An exposed tyrosine on a β-strand marked the site on ribonuclease P protein component 2 from Aeropyrum pernix, between a cluster of glutamates and a helix bearing basic and hydrophobic side chains. An antibody Fv was varied against this surface. All structures and binding effects described here were computed, and experiments would be needed to confirm them.

Target: MRLRRLAGRRPRRRYVAFEVLSLDGPPPGKGEFEEALRGVYLKAFGAESLALARPRIVYYEEESGRGVVAVVRDYRYHILAALGLVRMAGGRRVLVVPLRTSGTVKGALRAFRSPGAPGRGGV

Starting Fv: VH: QITLKESGPTLVKPTQTLTLTCTVSGFSRTIPRIHWIRQPPGKALEWLGVIRSSDKTNYNAAFMSRLTITKDNSKNQVVLTMNNMDPVDTATYYCARYFRDDGWRVYWGQGTLVTVSS VL: DIQMTQSPSSLSASVGDRVTITCKASQDIVIFLAWYQQKPGKAPKLLIYDADSRYTGVPDRFSGSGYGTDFTFTISSLQPEDIATYFCQQLSSDPITFGQGTKLEIK

Modelled complex:
Amino acid sequence: MRLRRLAGRRPRRRYVAFEVLSLDGPPPGKGEFEEALRGVYLKAFGAESLALARPRIVYYEEESGRGVVAVVRDYRYHILAALGLVRMAGGRRVLVVPLRTSGTVKGALRAFRSPGAPGRGGV
Amino acid sequence: QITLKESGPTLVKPTQTLTLTCTVSGFSRTIPRIHWIRQPPGKALEWLGVIRSSDKTNYNAAFMSRLTITKDNSKNQVVLTMNNMDPVDTATYYCARYFRDDGWRVYWGQGTLVTVSS
Amino acid sequence: DIQMTQSPSSLSASVGDRVTITCKASQDIVIFLAWYQQKPGKAPKLLIYDADSRYTGVPDRFSGSGYGTDFTFTISSLQPEDIATYFCQQLSSDPITFGQGTKLEIK
Repeated sequence: MRLRRLAGRRPRRRYVAFEVLSLDGPPPGKGEFEEALRGVYLKAFGAESLALARPRIVYYEEESGRGVVAVVRDYRYHILAALGLVRMAGGRRVLVVPLRTSGTVKGALRAFRSPGAPGRGGV
Repeated sequence: QITLKESGPTLVKPTQTLTLTCTVSGFSRTIPRIHWIRQPPGKALEWLGVIRSSDKTNYNAAFMSRLTITKDNSKNQVVLTMNNMDPVDTATYYCARYFRDDGWRVYWGQGTLVTVSS
Repeated sequence: DIQMTQSPSSLSASVGDRVTITCKASQDIVIFLAWYQQKPGKAPKLLIYDADSRYTGVPDRFSGSGYGTDFTFTISSLQPEDIATYFCQQLSSDPITFGQGTKLEIK
């Protein structure tokens, strides 16, 4: 019996929040970082893995270097390794720090709560 | 507390250059990312562009040939310059600060109506 | 550019009614959609961010839902003070784009 694709079913995804620390200048642009991450992933894990993992930057703030990458669940450790292997993006030396992995975009975005903002209570 | 206030002329003649100033207060040292958005009377909001804390700018392609956004951190000012004004550019102009904690936050200026006519 | 198609353009409803407004994005914007209320002569007021999260101080009757390209804004029980124009905004990519708005009136 052939199983048909269930309506509404999608590959399960994981979302990794990260911060790009630029060592010489402002953080790279989204496209520059995507190119660097893709290149490192390809070199480490090959084209078949990249095609199956389908990494996608779903959030990126250029001022802070804060971002979230979506990846197929089974490749979550590959993307974590690739993030740690990025050393150059947009001609800048960078350090990429993974912060949180979540099954939802909102869960990943919680990594970016400001520790210097004391909530709405303020001091 | 971040506050934003637009100032500048309320009447501009066709072909003249519009210069609007957004005065930003309640930030530490560097003016944060500031957007310019306009709303023609009775119409949808139109995003014009952004200047980032790094001074990097991005403009709406529809306006980029005649639009410049600059800032002066010492004066706490972000300046919108739009050349060759036309009556269709009549709108309320807003500056807005978008930023992200665990969700998006936005502070809007009160807006200033700019009328372009003879 | 990501186009935001909002529906309906105008709506008339009675106090206590459930009101629903939709936005469709031309490209996947994940959750990065906001809903605003705007009264004449005033700056827009943020109601909903990240598709479904209420902003501070926004009454519980306002809600949002959606993911990807299809988004819905709901007022569960319309109040007289809810007369306004409502619009969506995507924050996924530049240029930031807005729905054309829905003018809401009370019958």

Antibody residues are labelled heavy or light, all others belong to the target, and numbering is sequential along each chain. Initially, heavy Arg100 and light Phe32 rested against Tyr59, light Val30 and Ile31 covered Val105, and heavy Arg33 paired with Glu61 and Glu63. Each variant was compared with its parent, the best design so far.

The first variant changed heavy tyrosine 98 to phenylalanine, heavy phenylalanine 99 to arginine, light aspartate 52 to threonine and light aspartate 94 to glutamate. Only light Asp52 had a steady contact, a salt bridge to Lys106. Predicted affinity was lower. Threonine offered Lys106 a neutral hydrogen bond, and heavy Asp102 lost its bridge to Arg113, suggesting a cost in charge pairing.

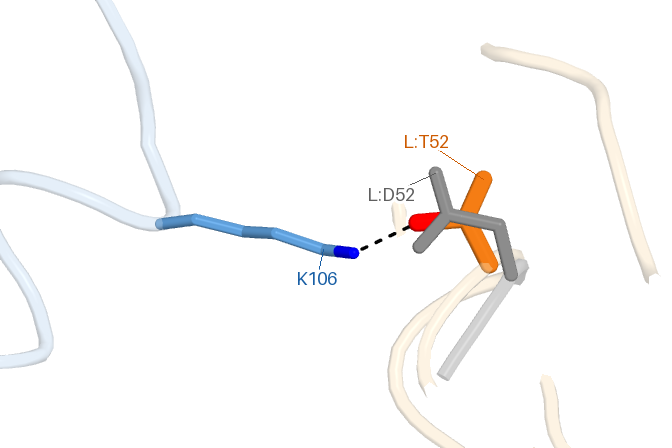
Light aspartate 52 to threonine beside Lys106, with the old side chain gray, the new one orange and the target blue. In every panel, a dashed line is a polar contact in that particular model; only those that persist from model to model count as bonds in the text.

Heavy aspartate 102 to tryptophan, heavy tryptophan 104 to isoleucine, light aspartate 28 to glutamate and light aspartate 52 to glutamine came next. The aspartates had paired with Arg113, Arg56 and Lys106, respectively, and the tryptophan had grazed Tyr59. The modelled interaction got much weaker. Heavy Trp102 reached Ser114, but this probably could not offset the loss of those salt bridges.

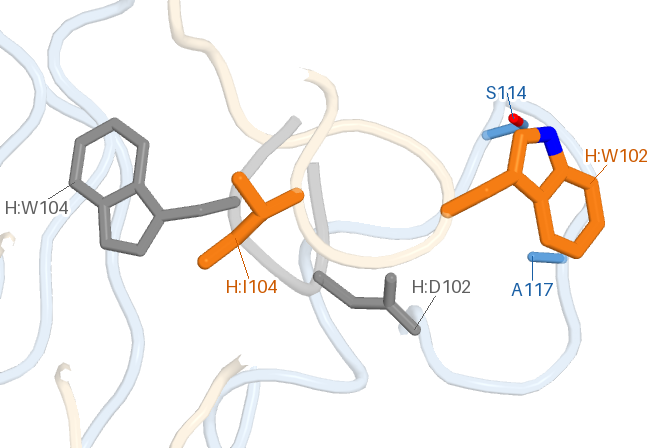
Heavy aspartate 102 to tryptophan and tryptophan 104 to isoleucine, near Ser114 and Ala117.

Heavy arginine 52 to tyrosine was combined with heavy aspartate 101 to glutamate. The arginine had lain against Glu63, and the aspartate had brushed Phe112, Ser114 and Ala117. Predicted affinity was essentially unchanged, and the parent was retained. In a shifted pose, tyrosine preserved the Glu63 contact while glutamate met Gly119 and the Gly121 backbone.

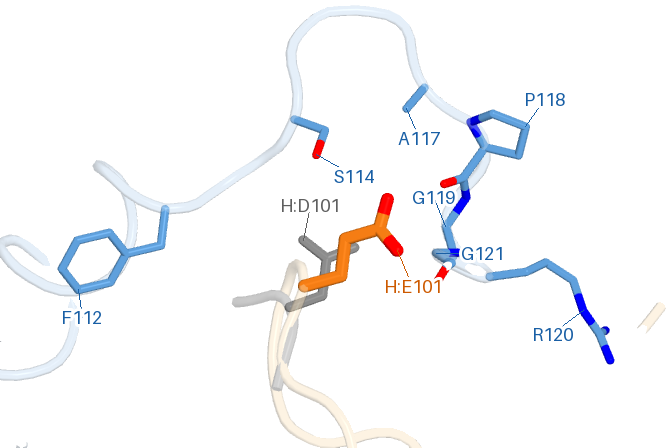
Heavy aspartate 101 to glutamate, near Phe112, Gly119 and Gly121.

Heavy aspartate 101 to glutamate was then paired with heavy glycine 103 to proline, at a position without steady contact. This variant was a better predicted binder and became the parent. The pose shifted, and heavy Glu101 lay against Glu61, hydrogen-bonded to Ser64 and formed a salt bridge with Arg66. Proline may have stiffened CDR-H3 so that the longer acid faced Arg66, although neither substitution was tested alone.

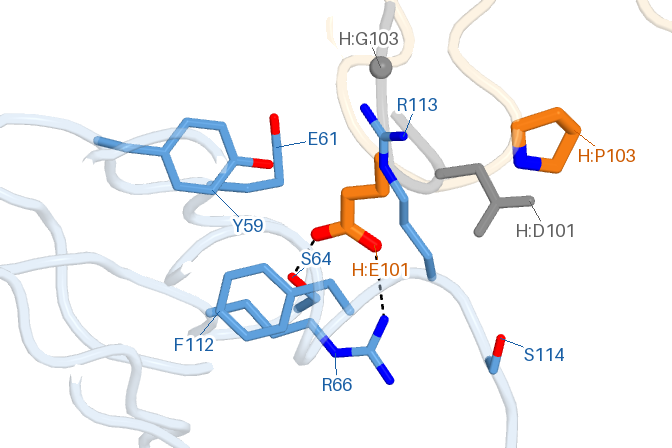
Heavy aspartate 101 to glutamate and glycine 103 to proline, with Glu61, Ser64 and Arg66.

The next variant changed heavy arginine 52 to tyrosine, heavy arginine 105 to lysine, light serine 53 to aspartate and light aspartate 94 to glutamate. Heavy Arg52 now bridged to Glu62 and light Ser53 hydrogen-bonded to Lys106; the others lacked steady contacts. It was predicted to bind worse. Light Asp53 gained a salt bridge to Lys106, but tyrosine could not match the charge of Glu62, which may have mattered more.

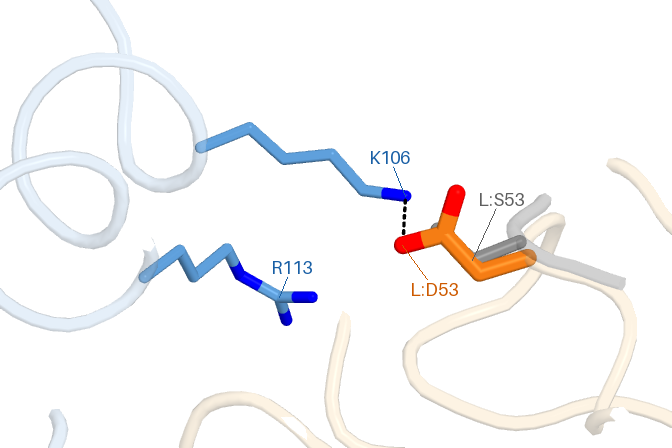
Light serine 53 to aspartate, with Lys106 and Arg113.

In the heavy chain, proline 32 to tyrosine, aspartate 55 to glycine, lysine 56 to arginine and arginine 100 to valine followed. The proline had grazed Glu63, the aspartate had no steady partner, the lysine had paired with Glu32, and the arginine had engaged Tyr59. Predicted affinity fell. Valine lay against Glu61 instead of Tyr59, and the Glu32 bridge disappeared as the pose moved; either loss could have contributed.

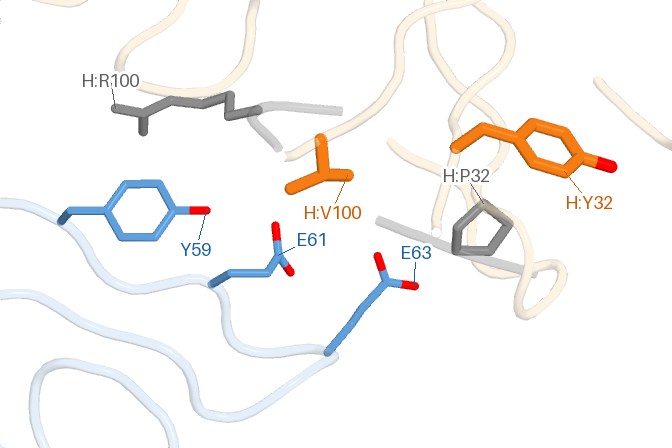
Heavy arginine 100 to valine and proline 32 to tyrosine, with Tyr59, Glu61 and Glu63.

Another variant carried heavy arginine 52 to lysine, heavy glutamate 101 to valine, light valine 30 to methionine and light tyrosine 49 to glutamine. The heavy residues had bridged to Glu62 and Arg66, light Val30 had touched Val58 and Val105, and light Tyr49 had no steady contact. It was a much poorer predicted binder. Methionine preserved the hydrophobic contacts, but both bridges and the Ser64 hydrogen bond vanished, pointing to the polar losses.

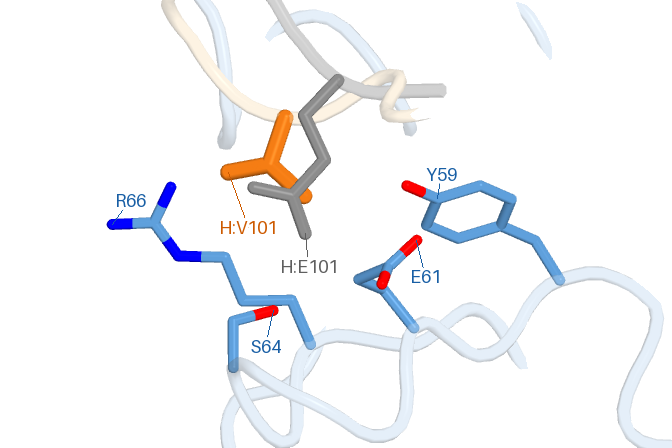
Heavy glutamate 101 to valine, near Glu61, Ser64 and Arg66.

Heavy proline 32 to glutamate, heavy phenylalanine 99 to arginine, heavy glutamate 101 to aspartate and light aspartate 52 to threonine were tested together. Only the latter two positions had firm contacts, including bridges to Arg66 and Lys106. Predicted affinity was probably lower. The shorter acid kept Arg66 but lost Ser64, and threonine again only hydrogen-bonded to Lys106, both plausible costs.

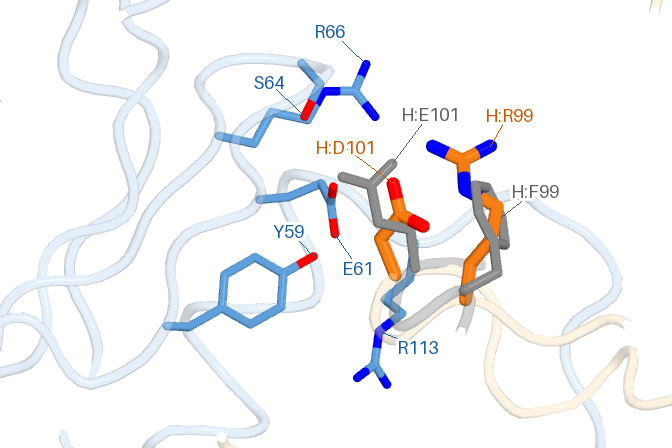
Heavy glutamate 101 to aspartate and phenylalanine 99 to arginine, with Tyr59, Ser64 and Arg66.

Heavy proline 32 to isoleucine and arginine 52 to lysine, facing Glu63 and Glu62, accompanied light phenylalanine 32 to valine and serine 53 to aspartate. The phenylalanine had covered Val58, Tyr59 and Val105, and the serine had bonded to Lys106. The modelled interaction became far weaker. Lysine paired with Glu62 and aspartate with Lys106, but valine scarcely reached Val58 and Tyr59, implicating lost aromatic packing.

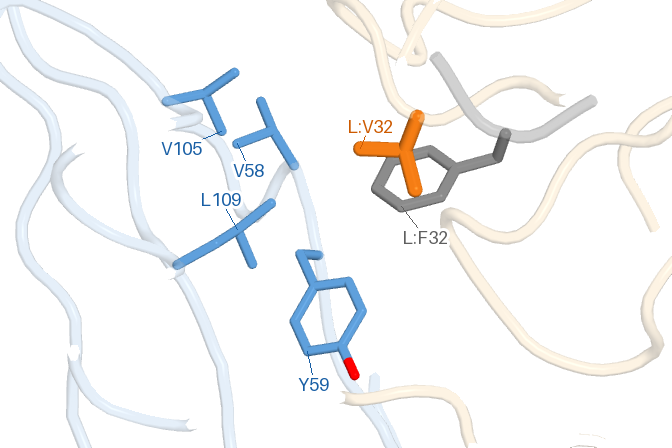
Light phenylalanine 32 to valine, among Val58, Tyr59, Val105 and Leu109.

Heavy proline 32 to tyrosine was next joined with heavy arginine 105 to lysine, light serine 53 to aspartate and light aspartate 94 to glutamate. The only steady contact among the old residues was the serine's bond to Lys106. Predicted affinity was higher, and all four were carried forward. Light Asp53 bridged to Lys106, and a shifted pose brought heavy Glu101 against Phe112. Added charge pairing may have helped, but the same aspartate had appeared in poorer variants and the Glu62 bridge was lost here too, so contacts explained the gain only partly.

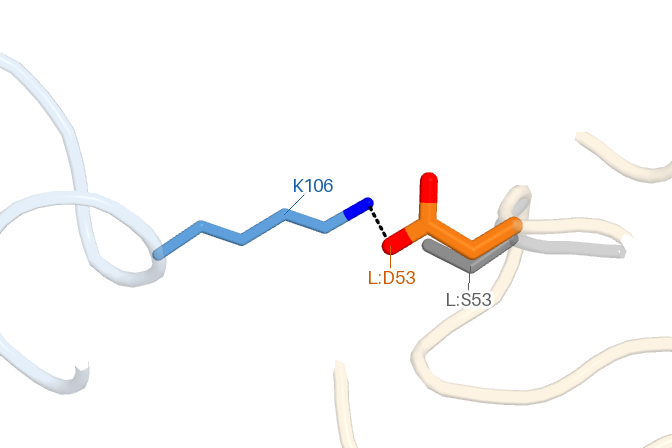
Light serine 53 to aspartate beside Lys106.

The new parent received heavy arginine 29 to leucine, heavy arginine 52 to tyrosine, heavy tyrosine 98 to methionine and light serine 92 to aspartate. Only heavy Arg52 had a steady contact, against Glu63. The variant was predicted to bind better and replaced the parent. Tyrosine kept that contact, perhaps tolerated because there was no longer a Glu62 bridge to lose, and light Asp92 grazed Val58. No new contact clearly accounted for the improvement.

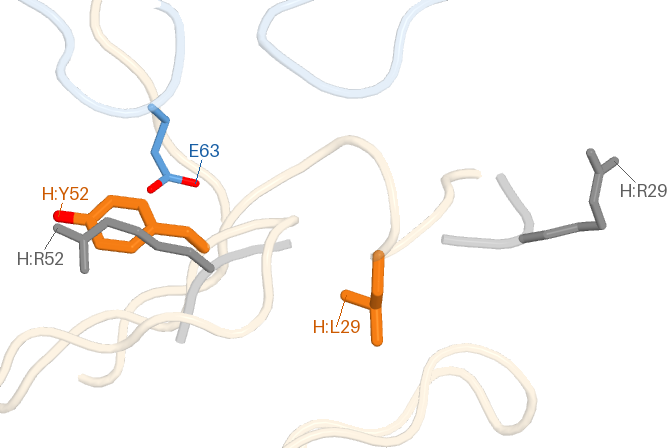
Heavy arginine 52 to tyrosine and arginine 29 to leucine, with Glu63.

A heavy-chain variant changed serine 53 to alanine, phenylalanine 99 to asparagine, arginine 100 to valine and glutamate 101 to aspartate. The serine had no steady partner, the phenylalanine now touched Glu61, the arginine engaged Tyr59, Tyr60 and Arg113, and the glutamate met Tyr59, Phe112 and Arg66. Predicted affinity was much lower. Aspartate retained only Arg66, valine lost the Tyr60 backbone bond and asparagine left Glu61, suggesting a looser CDR-H3 fit.

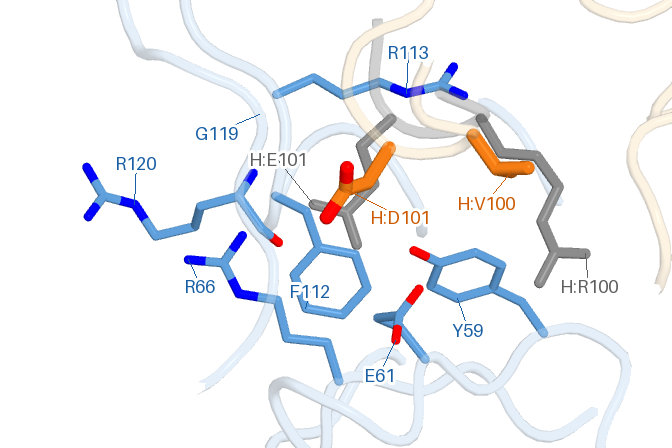
Heavy glutamate 101 to aspartate and arginine 100 to valine, with Tyr59, Arg66, Phe112 and Arg113.

Also in the heavy chain, serine 53 to alanine was tried with phenylalanine 99 to threonine, arginine 100 to proline and tryptophan 104 to glutamate. Besides the contacts just described, the tryptophan had rested on Arg113. The result was a poorer predicted binder. The new glutamate bonded to the Gly121 and Gly122 backbone, apparently too little to replace packing by the large side chains on Glu61, Tyr59 and Arg113.

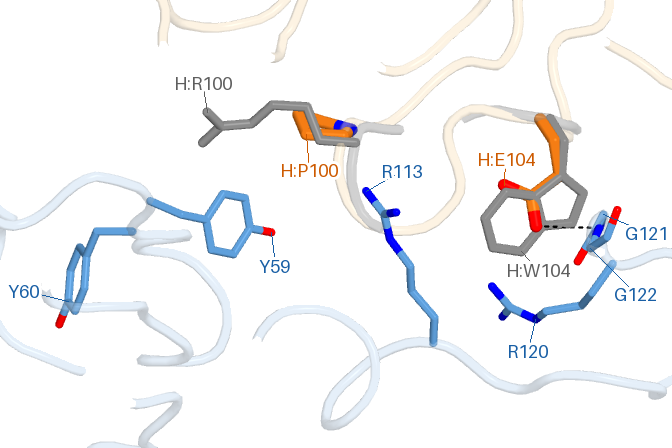
Heavy tryptophan 104 to glutamate and arginine 100 to proline, with Tyr59, Arg113, Gly121 and Gly122.

Heavy arginine 100 to tryptophan and glutamate 101 to tryptophan were combined with light valine 30 to methionine and phenylalanine 32 to valine. Light Val30 had covered Val58 and Val105, and the others had all contacted Tyr59. This variant was predicted to bind far worse. No reliable pose emerged, so disrupted packing around Tyr59 remained a conjecture.

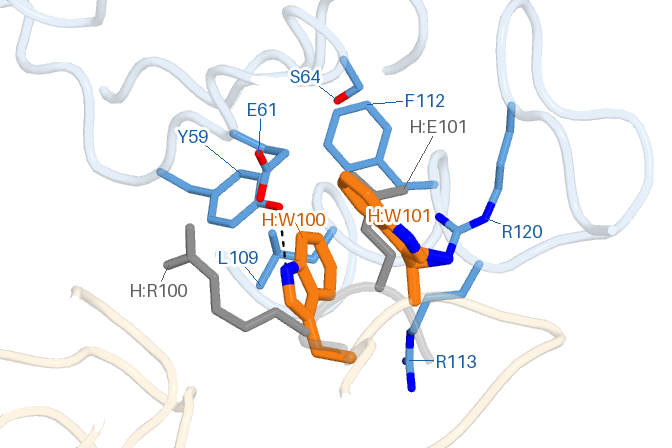
Heavy glutamate 101 to tryptophan and arginine 100 to tryptophan, with Tyr59, Phe112 and Arg113.

The best design, a far better predicted binder than the start, carried heavy Leu29, Tyr32, Tyr52, Met98, Glu101, Pro103 and Lys105, and light Asp53, Asp92 and Glu94.

Final Fv: VH: QITLKESGPTLVKPTQTLTLTCTVSGFSLTIYRIHWIRQPPGKALEWLGVIYSSDKTNYNAAFMSRLTITKDNSKNQVVLTMNNMDPVDTATYYCARMFREDPWKVYWGQGTLVTVSS VL: DIQMTQSPSSLSASVGDRVTITCKASQDIVIFLAWYQQKPGKAPKLLIYDADDRYTGVPDRFSGSGYGTDFTFTISSLQPEDIATYFCQQLDSEPITFGQGTKLEIK

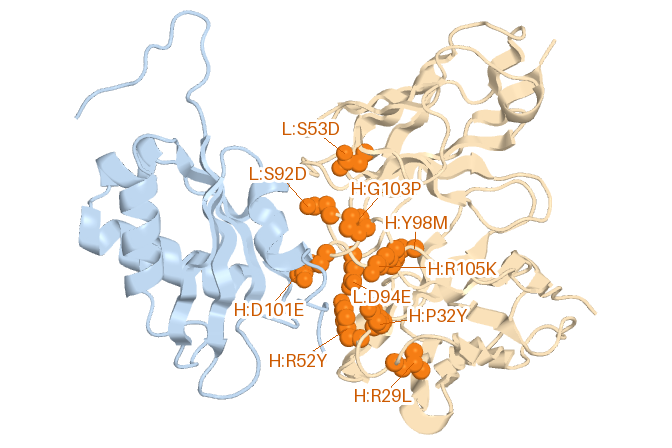
The final complex, with the target pale blue, the antibody pale orange and substituted side chains as orange spheres.

Overall, the predictions favored surrounding Tyr59 with an aromatic ring at light 32, arginine at heavy 100 and a glutamate at heavy 101 that also reached Arg66 and Phe112. Heavy Phe99 on Glu61, and heavy Pro103 and Trp104 on Arg113, supported this core. The preferred design placed aliphatic residues at light 30 and 31 over Val105 and matched the surrounding charges: aspartates at light 52 and 53 for Lys106, light 28 for Arg56 and light 50 for Arg113, and heavy Arg33 for Glu61. Although substitutions were always tested in groups, the predictions argued against neutralizing light Asp52, shrinking light Phe32, or replacing heavy Phe99, Arg100, Glu101 or Trp104.